# Minibinder mutations against a bacterial nucleotidyltransferase domain-containing protein

The target is a bacterial nucleotidyltransferase domain-containing protein.

Target sequence: MPDMILNIINEYVASVKKIFGTYLRKVIVYGSYARGDYNEKSDIDIMFIVTLNENEIHEKFNDVCDIAFEYEMKYGIVISPIIKNDKHFEKWMEVLPFYQNVVKEGVCVYE

Starting binder sequence: GSREERRQAFQLRQHFVDFVEAALDRLEAELGDLKAYADAIDAVLERELARAREEGEISAREFDLFRRYVRRLQ

Co-folded model of the target and the binder:
Amino acid sequence: MPDMILNIINEYVASVKKIFGTYLRKVIVYGSYARGDYNEKSDIDIMFIVTLNENEIHEKFNDVCDIAFEYEMKYGIVISPIIKNDKHFEKWMEVLPFYQNVVKEGVCVYE
Amino acid sequence: GSREERRQAFQLRQHFVDFVEAALDRLEAELGDLKAYADAIDAVLERELARAREEGEISAREFDLFRRYVRRLQ
């Protein structure tokens, strides 16, 4: 992962941390930047694992997206967030191929 | 892309992941341990998408998008 991309990710994570505080457990970058097969059009795919339930996540999701949009305007790079409850993610890790790929290929950038 | 367009795209992606987990919860209640179905999980999810569309739980647009995402989870 290029240093410039990692710096953008770390800034974004710091901003989202202000929204979730101690409820933020883990942040995983997945997809092409995690695999190393990215190109100039690739999104930064990022999963926030939190101790909040679905309704609480829904209440905050637009704020997370708005910050991602600010970074797109500033840096020309799309950041695509997903936010998941920690217990739900753990429950389905062994079944859902998408979560298996996040576990196998993902880069943990916050813990 | 406008802010609203980006929000909508992100919301659909988030909604898809939530929908898949809800489907897995319901299927676990019916079938038991879903690890036994891991090799065929995309076919199981595609059947659930078809049911959800038929029963009006998701729109035709949502169905098309979610079906593409299911196939890419492979």

All structures here are predicted, and every binding outcome is inferred from them rather than measured.

## Contacts around target W92 to L96

Trial 1 introduces L24V in binder helix 1, and the variant ranks far worse than the starting design. Valine, like leucine, contacts target W92 and L96, but binder E28 and L34 lose their packing against W92 while E21 and D25 gain contacts with it. The shorter, β-branched side chain may seat this part of the helix less well. The starting design remains the parent sequence.

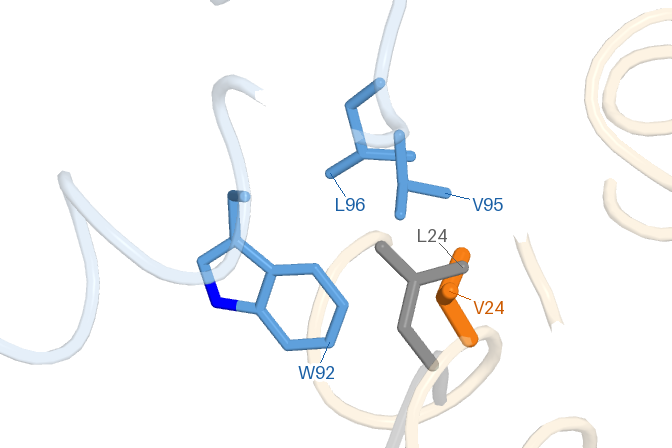
Binder L24V beside target W92, V95 and L96, with the old side chain gray, the new one orange and target residues blue. Only one of the repeated predictions is pictured each time, with dashes for its possible hydrogen bonds; the text follows the consensus of the predictions, so the two can differ.

Trial 2 combines V20S, K35R and Y69M, outperforms the start in silico and becomes the parent sequence. Binder S20 keeps valine's contact with target L96, and R35, in a loop, keeps the salt bridge to target E94. In helix 3, M69 grazes target F98, whereas tyrosine had no stable contact. Binder F10, F16 and V17 also gain packing. This trial alone cannot apportion the credit.

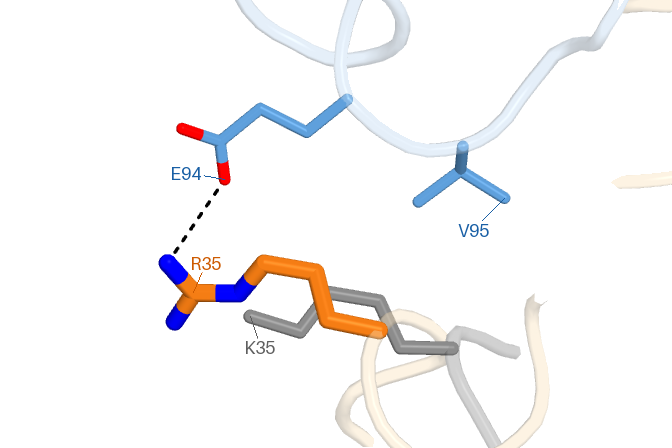
Binder K35R with target E94 and V95.

## Helix 1 at target F61 and W92

Trial 3 adds Q11E and D42P. The predicted effect is positive, and both are carried forward. Binder E11 still rests on target F61 but lacks glutamine's hydrogen bond to target N62. In helix 2, P42 meets target P97, as aspartate did. Binder R7 loses its salt bridge to target D66, so the contacts offer no evident reason for the gain.

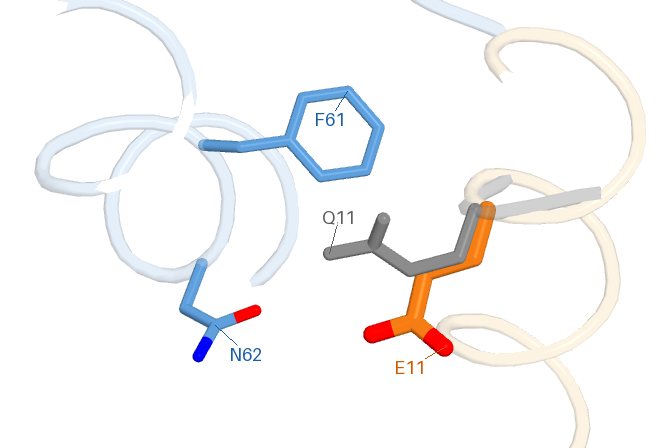
Binder Q11E with target F61 and N62.

In trial 4, F10T, D25N and I41W together rank far worse and are discarded. Binder F10 spans target F61, C65, I79, S80 and P81, whereas the small, polar threonine misses I79 and S80. N25 replaces a salt bridge to target K91 with a hydrogen bond, and W41 keeps target P97 but loses V95. Poorer hydrophobic coverage is a plausible cause, though no mutation is isolated.

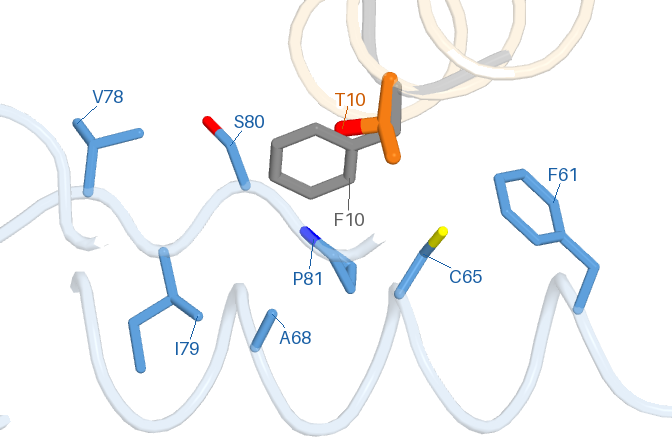
Binder F10T with target F61, C65, I79, S80 and P81.

Trial 5 applies L24V to the updated parent sequence, and the variant underperforms by a wide margin in silico. Contact with target W92 and L96 persists, but binder E28 again loses its packing on W92, and D25 its hydrogen bond to that residue. Similar results in two backgrounds suggest that leucine's reach or greater helix propensity matters, and L24 stays.

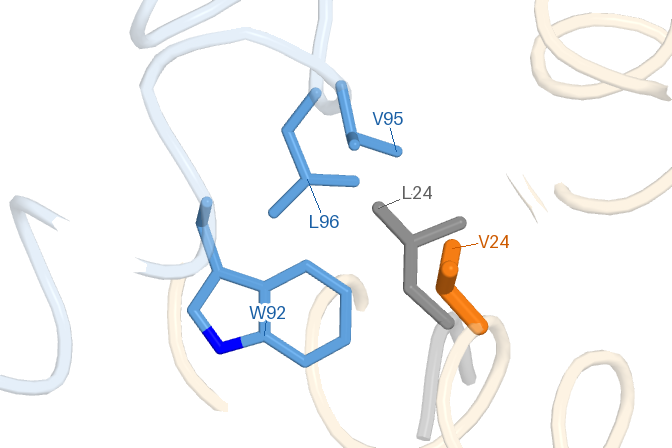
Binder L24V with target W92, V95 and L96.

## Polar contacts along helix 1

Trial 6, with R7K and D25Y, ranks about level with the parent sequence, which is kept. Binder K7 retains the hydrogen bond to target N62 and forms a salt bridge to D66. Y25 lies against target K91 and W92, giving up aspartate's salt bridge and hydrogen bond. Those polar contacts may be dispensable, or the changes may offset each other.

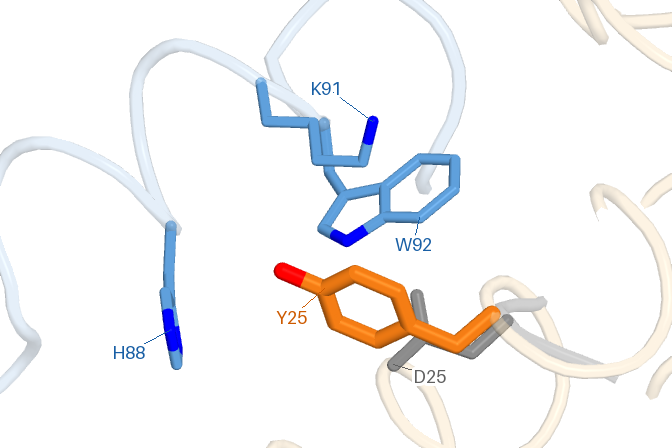
Binder D25Y with target H88, K91 and W92.

Trial 7 brings S2R, S20V and D25A, a set expected to reduce affinity sharply. Binder R2 packs against target F69, which serine only brushes, and V20 stays on target L96. A25 loses the salt bridge to target K91 and most contact with W92. Binder V17 and I41 also part from target F98 and P97, respectively. Any of these losses could contribute, and the set is dropped.

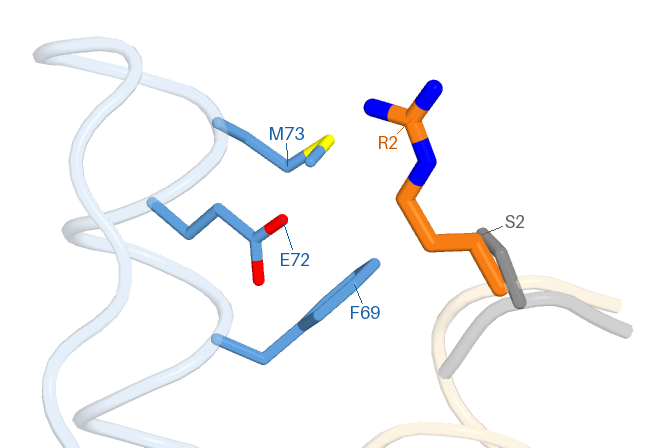
Binder S2R with target F69, E72 and M73.

With S2F and D18Y, the trial 8 variant is much less likely to bind, by the model, and is not retained. Despite its size, binder F2 makes only glancing contact with target F69. Y18 packs against target E54, removing a close pairing of negative charges but also the salt bridge to target K84. That bridge may be worth more than the relief of repulsion, although S2F could share responsibility.

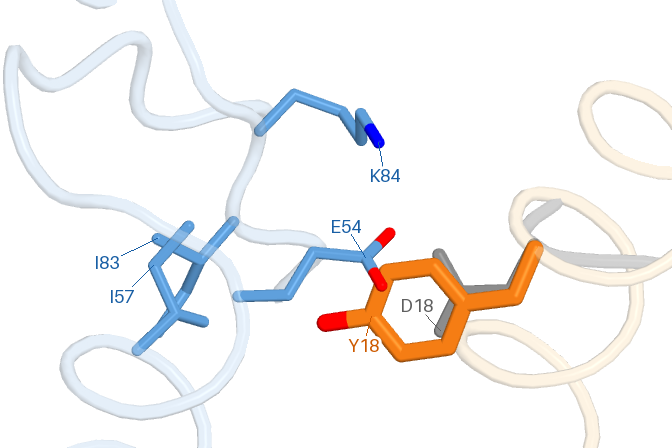
Binder D18Y with target E54, I57, I83 and K84.

Trial 9 pairs R6H with E11F and ranks worse, so neither is kept. Binder H6 stays on target F69, but loses V78 and exchanges the salt bridge to E72 for a hydrogen bond. F11 adds target H58 to its contact with F61. One reading is that the added packing cannot make up for arginine's length and charge.

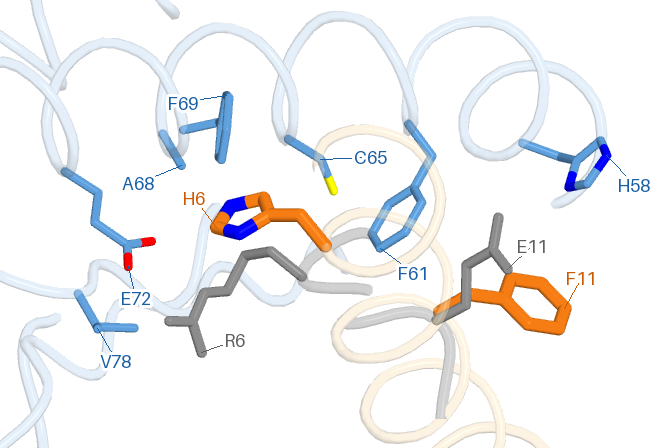
Binder R6H and E11F with target H58, F61, F69, E72 and V78.

For R13A and R35K in trial 10, the predicted effect is roughly neutral, and the parent sequence stands. Binder A13 gives up a hydrogen bond to target Y30 and a salt bridge to D45, touching I82 instead. K35 preserves the salt bridge to target E94. The polar contacts of binder R13 therefore seem replaceable.

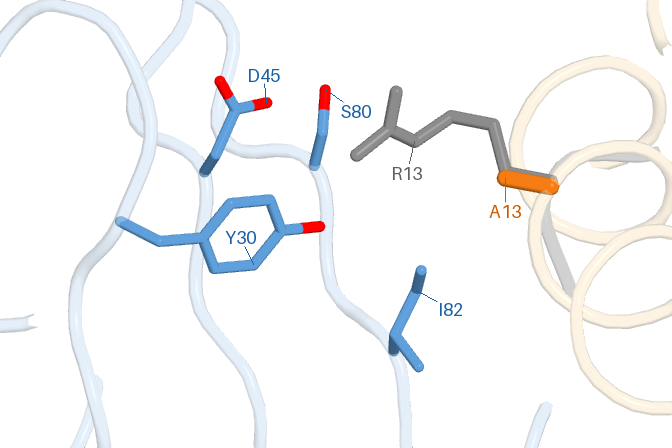
Binder R13A with target Y30, D45, S80 and I82.

## The target surface from K84 to Y99

Trial 11 combines E11Q, S20V and L24F, ranks far worse and is set aside. Binder Q11 regains the hydrogen bond to target N62, V20 reaches target F98 as well as L96, and F24 contacts target W92 and L96 as leucine does. However, binder E21 and D25 lose hydrogen bonds to target H88 and W92, respectively. Added bulk near target L96 may shift the helix.

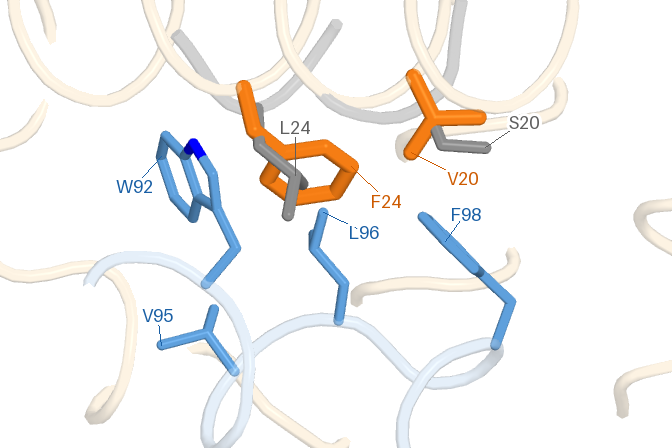
Binder L24F and S20V with target W92, V95, L96 and F98.

Trial 12 makes S20V alone, and the predicted effect is strongly negative, so S20 stays. Both residues contact target L96, but with valine, binder V17 leaves target F98, I41 leaves target P97, and D25 loses its hydrogen bond to target W92. The smaller serine may let its neighbors settle closer. This mutation could suffice to explain trials 7 and 11, and suggests that V20S helps in trial 2.

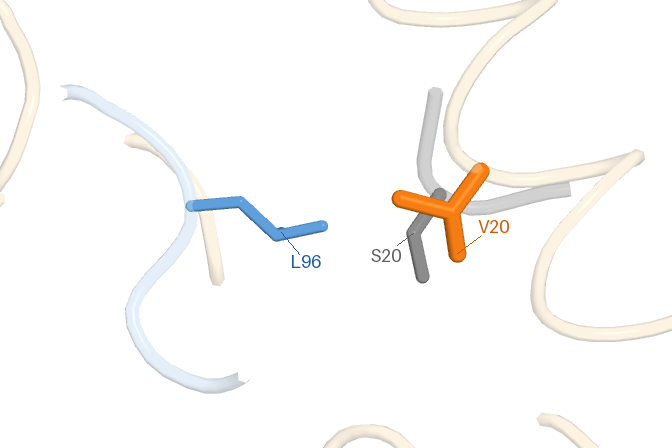
Binder S20V with target L96.

In trial 13, R13V and E21K make binding far less likely, by the model, and are rejected. The binder cannot be placed reliably, so its new contacts are unknown. In the parent sequence, E21 forms a salt bridge to target K84 and hydrogen bonds to H88 and Y99. Reversing its charge could repel K84, but a contribution from R13V cannot be excluded.

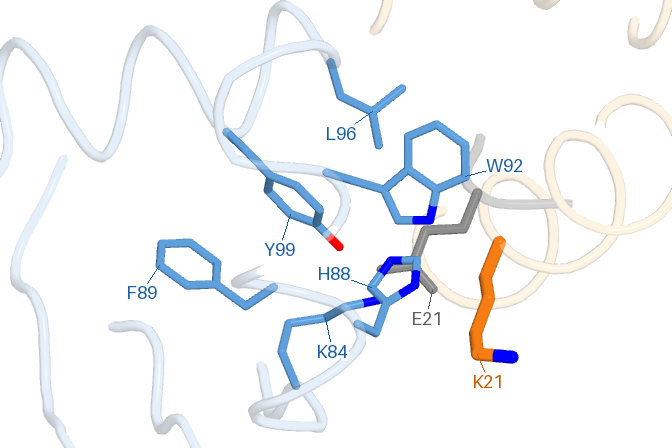
Binder E21K with target K84, H88, W92 and Y99.

Trial 14, carrying E28Q, I41M and P42M, greatly underperforms in silico and leaves the parent sequence unchanged. The modelled complex is too uncertain for contacts to be read. Glutamine lacks the charge that pairs binder E28 with target K91, while the methionines replace helix 2 residues that together cover target V95 and P97. Which change matters most is unresolved.

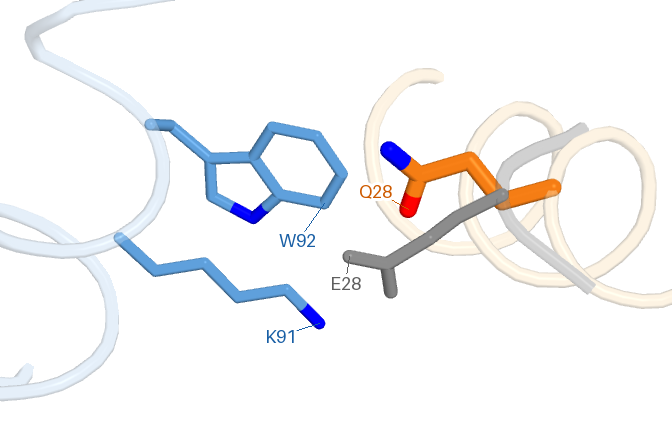
Binder E28Q with target K91 and W92.

## Helix 1 along the target strand at I79 to K84

Trial 15 introduces F10L, H15G and D25E, ranks about the same and is not adopted. Binder L10 covers much of phenylalanine's patch, losing target I79 but gaining F69. Neither residue at binder position 15 makes a persistent contact, and E25 keeps only the packing on target W92. Leucine appears to be a workable hydrophobic substitute at position 10, at least in this combination.

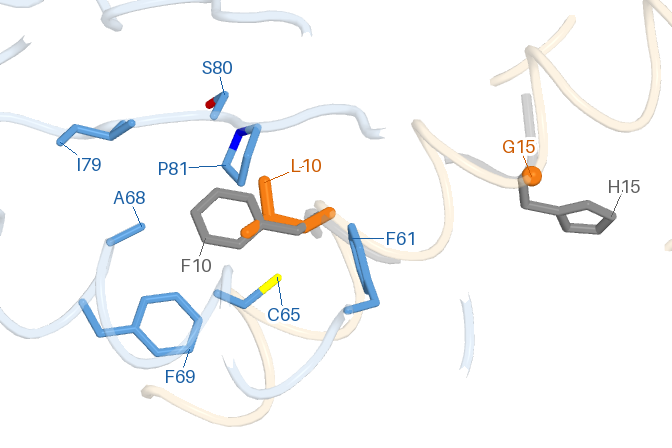
Binder F10L and H15G with target F61, C65, F69, I79, S80 and P81.

Trial 16 makes the single mutation R13L, which is expected to enhance affinity and is kept. Binder L13 exchanges arginine's polar contacts with target Y30 and D45 for packing against I82 and F98. Binder Q14 and V17 also come into contact with target I82. Leucine probably buries this hydrophobic surface better than arginine, or than the alanine of trial 10, which does not reach F98.

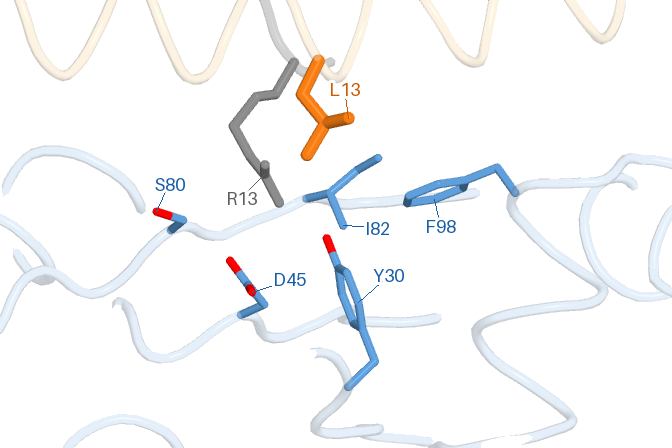
Binder R13L with target Y30, D45, I82 and F98.

## The whole interface

The best design is that of trial 16, which carries Q11E, R13L, V20S, K35R, D42P and Y69M. It ranks far better than the start, and its interface is predicted with confidence.

Final binder sequence: GSREERRQAFELLQHFVDFSEAALDRLEAELGDLRAYADAIPAVLERELARAREEGEISAREFDLFRRMVRRLQ

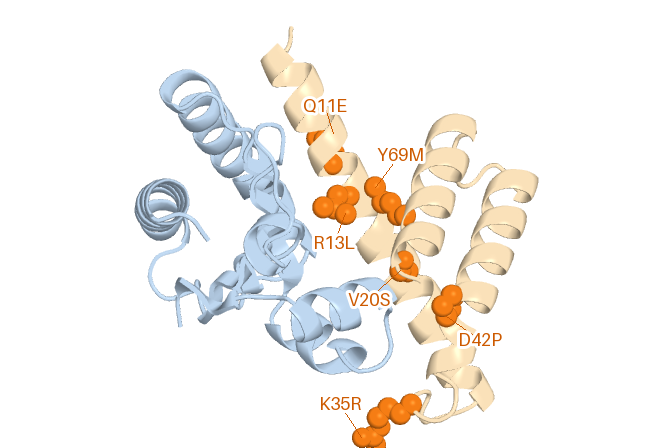
The final complex, with the target pale blue, the binder pale orange and side chains that differ from the start as orange spheres.

The predictions favor a binder whose first helix carries most of the interface. Single mutations give the clearest preferences: leucine at position 13 against target I82 and F98, a small serine at 20 against L96, and leucine at 24 against W92 and L96. Valine at either 20 or 24 is strongly disfavored, even though its direct contacts survive.

Combined mutations give more tentative support to a large hydrophobic residue at binder position 10, arginine at 6 facing target E72, and acidic residues at 18 and 21 facing target K84 and at 28 facing K91. Outside helix 1, the favored designs keep a basic residue at 35 beside target E94 and isoleucine at 41 on target V95 and P97. Binder position 25 appears more tolerant. The predictions argue against a small polar residue at 10, a positive charge at 21, and adding bulk merely to gain contacts.